Scientist: What surface does the binder cover on this target, a DUF3887 domain-containing protein from a Bacteroidales bacterium?

Colleague: A largely hydrophobic patch between helices and strands, with charged residues and a strand edge alongside. All the structures and all the gains, losses and ties here are computed estimates, not measurements.

Scientist: The target sequence is MKYILIGLFVTAIAFASCKNNTTEVAKTTDKITTINANTLADSLVYGIVTHASENIDPYENDRFKSFLQDKLISSIFEKLYEGRLKAYDFFSDKELSIKEIREIEKAKGFNRSKVGKVQFNEQWYFDKSGVLNKRVNSMTLGIESYSNQGSFTGYNALFTVKF

The starting binder, a 71-residue minibinder and our first parent sequence, is NDELLIKLASFFSAAQALFDDDPDGGIPIGPDSTIEELKEAVQAAMESMEEDSDAFDILQAIYDILSELEQ

Modelled complex:
Amino acid sequence: MKYILIGLFVTAIAFASCKNNTTEVAKTTDKITTINANTLADSLVYGIVTHASENIDPYENDRFKSFLQDKLISSIFEKLYEGRLKAYDFFSDKELSIKEIREIEKAKGFNRSKVGKVQFNEQWYFDKSGVLNKRVNSMTLGIESYSNQGSFTGYNALFTVKF
Amino acid sequence: NDELLIKLASFFSAAQALFDDDPDGGIPIGPDSTIEELKEAVQAAMESMEEDSDAFDILQAIYDILSELEQ
Repeated sequence: MKYILIGLFVTAIAFASCKNNTTEVAKTTDKITTINANTLADSLVYGIVTHASENIDPYENDRFKSFLQDKLISSIFEKLYEGRLKAYDFFSDKELSIKEIREIEKAKGFNRSKVGKVQFNEQWYFDKSGVLNKRVNSMTLGIESYSNQGSFTGYNALFTVKF
Repeated sequence: NDELLIKLASFFSAAQALFDDDPDGGIPIGPDSTIEELKEAVQAAMESMEEDSDAFDILQAIYDILSELEQ
């Protein structure tokens, strides 16, 4: 189990390095950032499939069933429309307007239940007691993608929310 | 079990960031972290939330999954 995370770790680091070469992402948003020396990783990226279509992969079904996901996704959209949370394009990192978010929801075939993957960007650090901690910096929502033949092809980035 | 525990810790941290105005720092994930420790943290967070809120329901679901792992 721990080795699976290590494998994802290596992949996430390579991806983050390609994206995060601009150190201007040195976030001052973390109230705990008074300690740069104790940071084990300031941008660890990995994804979690929280929902797989039963028609595509029924044995990969796990305990993150639609109930937890539905409420989490619903809460994210609610906070976006309230202006209490901001969404960003995954590739350009450009902030999306509420109008652009509304257009995403209006797209033909869109349904919040199609969000089935969450990619976390996390900070791992040692606290004052020497205990390893994690804190989620951002989440990228992944929406189900299908081929022209109707075959599931994976998840596409919908947008990123930053905390 | 370790992988699922890490996933639940990430969702818990995200839920706190979404719903808590002044969340505590990070979530412990050291080698001595236990299901019991995470359950206690989730339960403490739930006590500050309204029982009919989405925040409470999300945390309750995390707590229930953690309880299943103890069996």

Binder A14, in helix 1, rests against target M139. Is A14V favourable or unfavourable for binding?

Colleague: Favourable, by prediction, so it enters the parent sequence. Valine touches target F120, V136 and F163 as well as M139, probably filling hydrophobic space that alanine leaves empty.

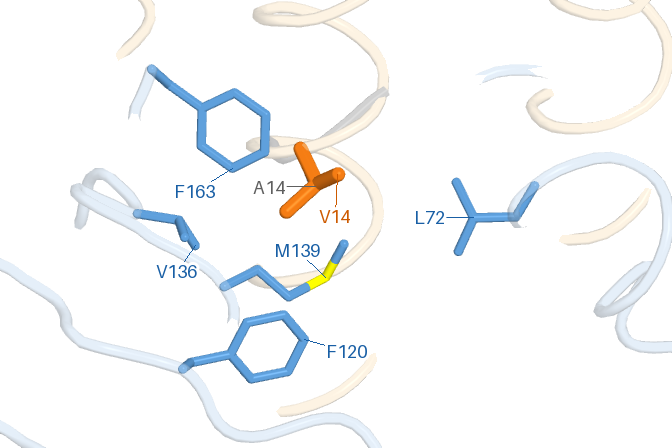
A14V beside target F120, V136, M139 and F163, with the old side chain gray, the new one orange and target residues blue. Here and below, any dashes link polar atoms that lie close in one sampled model; the text counts only contacts that most of the models share.

Scientist: Binder S10 hydrogen-bonds to target Y46, E122 and K134, V14 has those hydrophobic contacts, and D24 grazes target Y125 and R135. Is the S10K/V14T/D24V variant going to bind worse?

Colleague: Yes, far worse in the prediction, and no reliable binding arrangement emerges. Lysine may crowd the serine's site, and threonine may be too polar for the valine's, but their effects can't be separated.

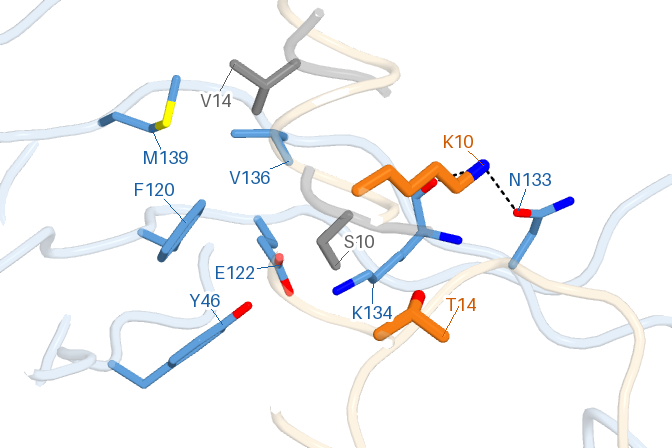
S10K and V14T near target Y46, F120, E122, K134 and M139.

Scientist: Binder L18 lies against target I76, K79, L85 and F163, G30 pairs with the backbone of target L132, and A61 touches target L68. If L18Y/G30S/A61N were built, would it beat the parent sequence?

Colleague: Probably not; it is expected to fall far short, and its placement is uncertain. Tyrosine could be too bulky, or the loop could need glycine's flexibility, though no single mutation can be blamed.

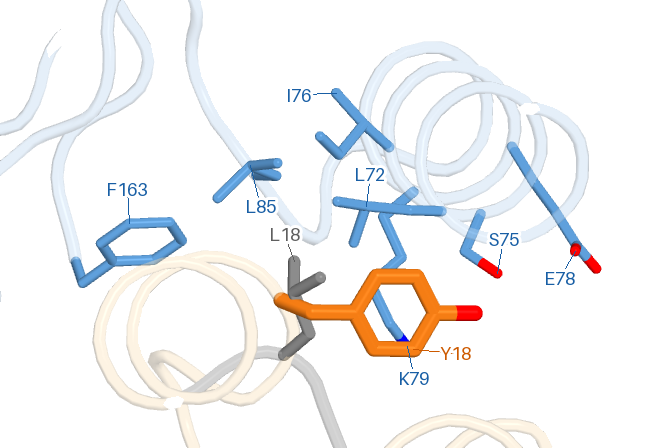
L18Y, overlaid on the earlier design's pose, near target I76, K79, L85 and F163.

Scientist: Binder N1 only brushes target R63. Is the N1Q variant a poorer binder?

Colleague: No, it is predicted to be equivalent, so N1 stays. Glutamine makes no lasting contact, suggesting this end of the chain contributes little.

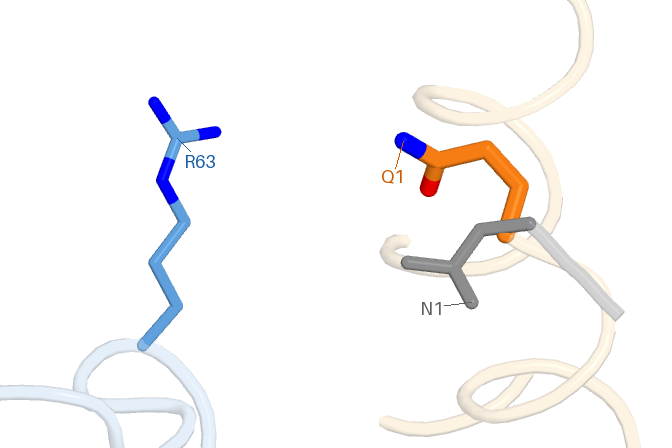
N1Q near target R63.

Scientist: Binder K7 touches target I48, I27 pairs with the backbone of target K134, and I65 leans on target F67. How would binding shift with K7Q/I27V/I65E?

Colleague: It would probably strengthen, and all three mutations join the parent sequence. Q7 keeps the I48 contact, while V27 keeps the pairing and adds a backbone hydrogen bond to target N133. E65 merely skims target R63, and binder A61 leaves target L68. The added bond or the removal of charge beside I48 may help, but neither is tested alone.

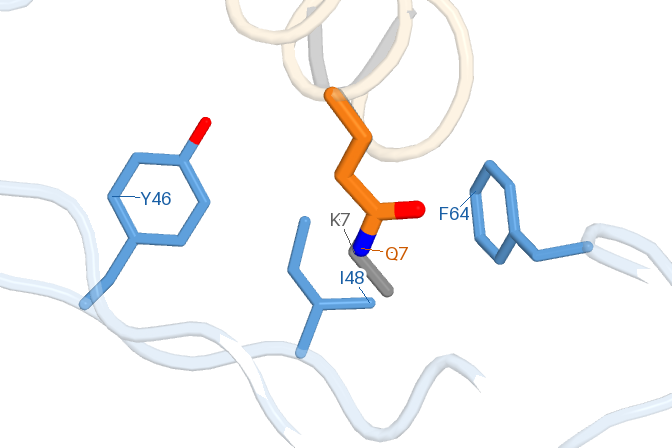
K7Q beside target Y46, I48 and F64.

Scientist: Binder V27 now bonds through its backbone to target N133 and K134. What's V27D likely to do to binding?

Colleague: Likely nothing, so valine remains. Aspartate has no stable contact, but binder I29 switches its backbone pairing from target L132 to K134, and binder P31 settles against target W124 and L132. The loop seems to compensate by rearranging.

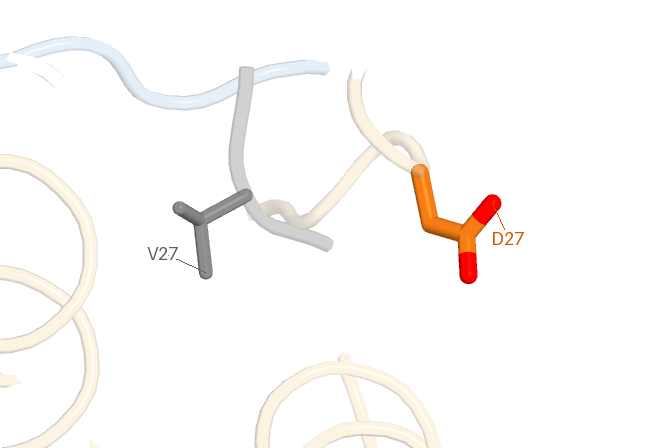
V27D, with the old binder overlaid on the new pose and no target residue near enough to draw.

Scientist: Binder I6 touches target W124, and its backbone hydrogen-bonds to target K134. Is I6V favourable or unfavourable?

Colleague: Neither; it looks neutral in the prediction and isn't kept. Valine instead touches target Y46 and forms a backbone hydrogen bond to it, apparently an even trade.

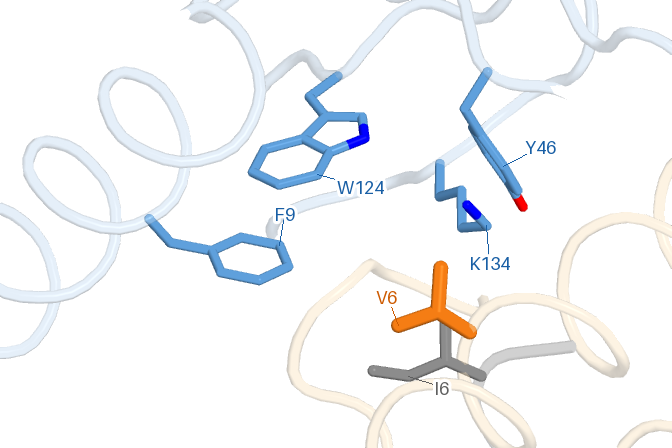
I6V near target Y46, W124 and K134.

Scientist: Binder S13 hydrogen-bonds to the backbone of target V136, G25 grazes target K134 and R135, and V27 has its backbone bonds. Will S13V/G25Y/V27T bind worse?

Colleague: Yes, much worse, as modelled. T27 keeps both bonds and Y25 hardly reaches R135. V13 lies against K134, R135 and V136 but has no hydroxyl to bond with. That loss may matter, as may replacing a loop glycine, and binder I29 also loses its pairing with target L132.

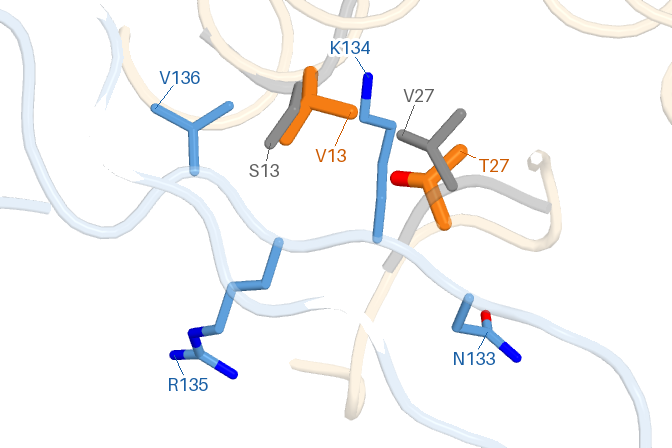
S13V and V27T along target N133, K134, R135 and V136.

Scientist: Binder S10 bonds to target Y46, E122 and K134 and touches F120. Would an S10M variant outperform the parent sequence?

Colleague: Probably not; predicted binding falls sharply. Methionine contacts target Y46, I48, F120 and E122, but the serine's hydrogen bonds vanish. The site appears to need a small polar side chain, which also fits the result for the variant containing S10K.

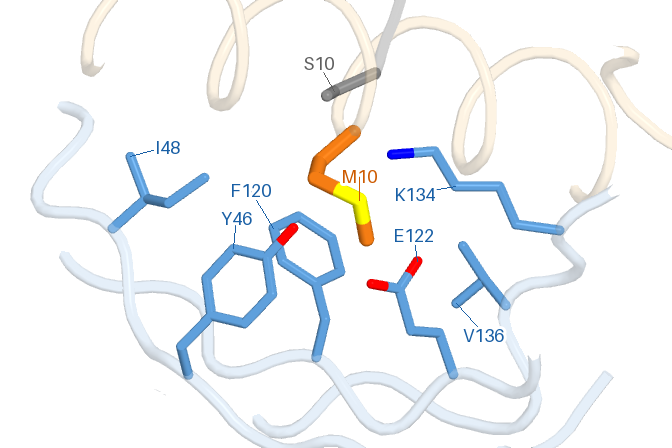
S10M among target Y46, I48, F120, E122 and K134.

Scientist: Binder F11 nestles among target F64, L72, V118 and F120. Is the F11I variant a poorer binder?

Colleague: No, it is computed to be about equal, and F11 stays. Isoleucine keeps F64 and trades the rest for target I48, F67 and L68. This broad hydrophobic pocket apparently doesn't require a ring.

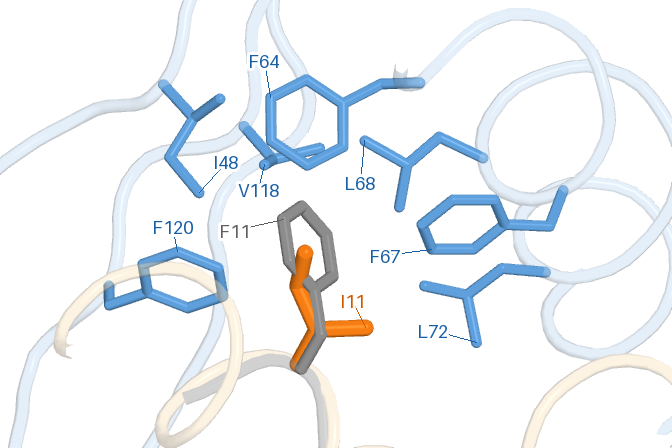
F11I among target I48, F64, F67, L68, L72, V118 and F120.

Scientist: With the same phenylalanine in that pocket, how would binding shift with F11P?

Colleague: It would likely weaken greatly, with no dependable pose. Proline lacks the backbone NH that a helix uses, so it probably distorts helix 1 while leaving the pocket underfilled.

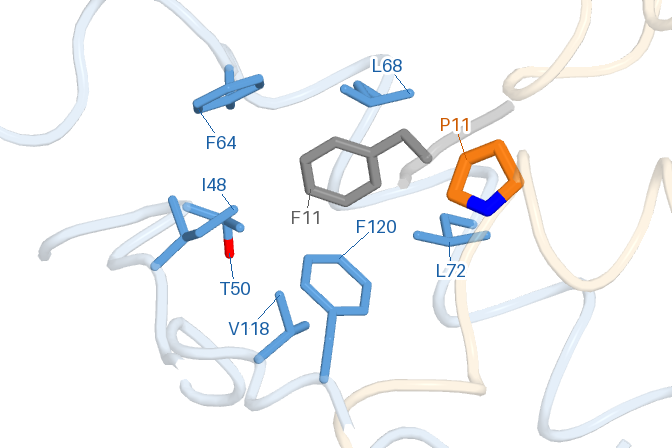
F11P, overlaid on the earlier design's pose, near target F64, L72, V118 and F120.

Scientist: Binder L4 rests on target R63. What's L4I likely to do?

Colleague: Likely nothing, so leucine stays. Isoleucine only skims R63, which suggests that this peripheral contact matters little.

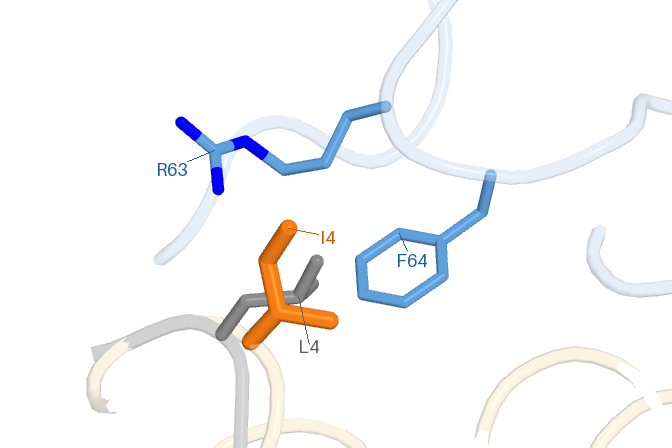
L4I near target R63 and F64.

Scientist: Binder L18 touches target I76, K79 and F163, with a backbone hydrogen bond to K79. Is L18I favourable or unfavourable?

Colleague: It is predicted to be neutral and isn't adopted. Isoleucine retains the packing on I76 and K79 but loses F163 and the bond. Similar size and hydrophobicity may be enough here.

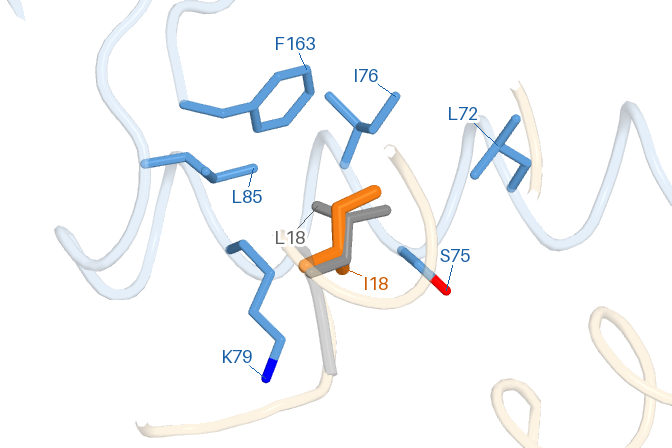
L18I near target I76, K79 and F163, with the old binder overlaid on the new pose.

Scientist: Binder Q7 touches target I48, S13 bonds to target V136, and I58, in helix 3, lies on target K71 and L72. Is Q7I/S13M/I58Y going to bind worse?

Colleague: Yes, the prediction is worse. I7 adds target F64, M13 spreads over K134, R135 and V136, and Y58 adds L68, yet binder F11 loses target V118. The S13 hydrogen bond is missing again, a plausible cause, though the other mutations could be responsible.

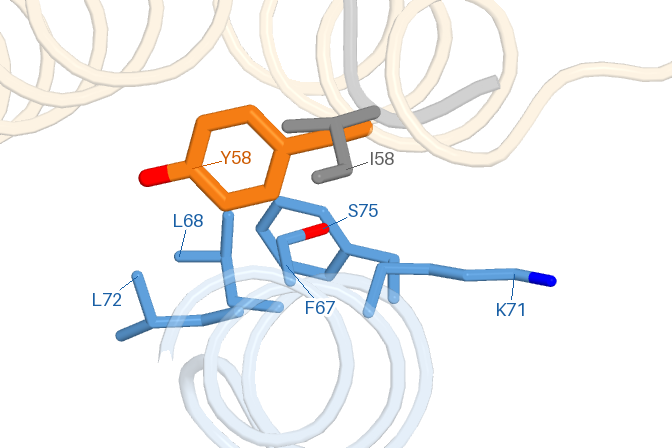
I58Y beside target L68, K71 and L72.

Scientist: Binder A17 touches target F163. Assuming A17L were built, would it beat the parent sequence?

Colleague: Most likely, yes, and it becomes the new parent sequence. Leucine reaches target R135 and V136 as well as F163, and binder P28 gains contact with target N133. The longer side chain probably buries surface that alanine can't reach.

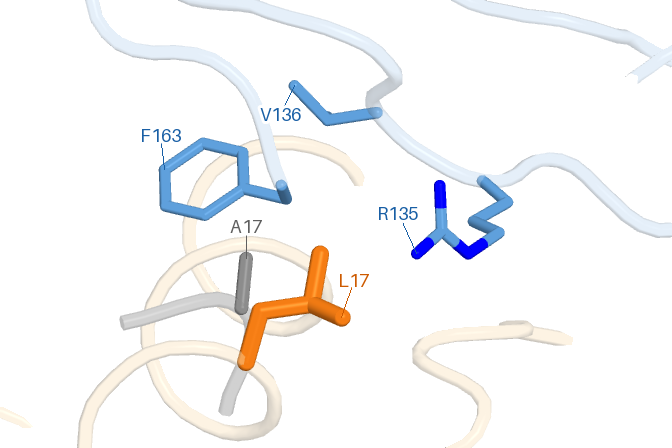
A17L against target R135, V136 and F163.

Scientist: Binder I58 still lies on target K71 and L72. Is the I58E variant a poorer binder?

Colleague: Yes, it is predicted to be far poorer. Glutamate touches L72 and hydrogen-bonds to its backbone, but loses K71, and binder D54 now sits near the like charge of target E78. Placing a carboxylate against hydrophobic surface probably costs more than the bond repays.

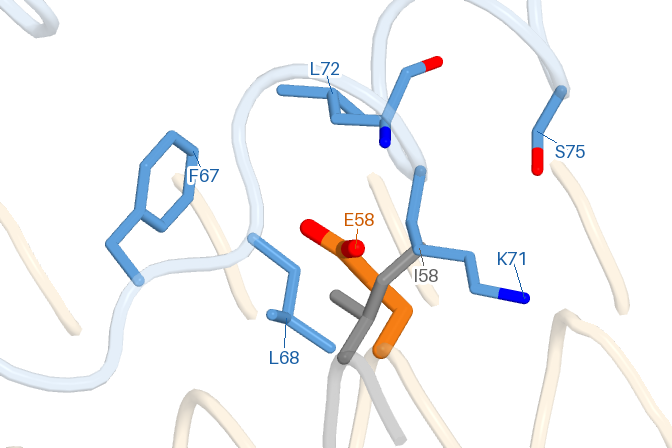
I58E beside target K71, L72 and S75.

Scientist: Which design comes out best overall?

Colleague: The one carrying K7Q/A14V/A17L/I27V/I65E. It has a confidently modelled interface and is predicted to bind far better than the start.

Its sequence is NDELLIQLASFFSVAQLLFDDDPDGGVPIGPDSTIEELKEAVQAAMESMEEDSDAFDILQAIYDELSELEQ

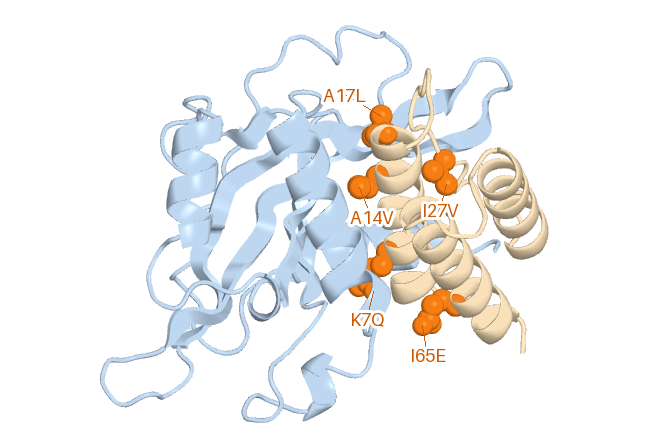
The final complex, with the target pale blue, the binder pale orange and side chains that differ from the start as orange spheres.

Scientist: So what does this target want from a binder?

Colleague: The predictions favour a first helix with hydrophobic side chains at binder positions 11, 14, 17 and 18. Phenylalanine or isoleucine suits 11, valine and leucine improve on alanine at 14 and 17 respectively, and leucine or isoleucine suits 18. They favour serine at 10, bonded to target Y46, E122 and K134, and less certainly at 13.

Elsewhere, the best model pairs the backbone of binder residues 27, 29 and 30 with target K134 and L132. It keeps binder I58 on target K71 and L72, while binder D54 and D57 form salt bridges with K71. Binder positions 1, 4 and 6 appear to tolerate conservative mutations. The predictions argue against long side chains at 10, proline at 11 and negative charge at 58.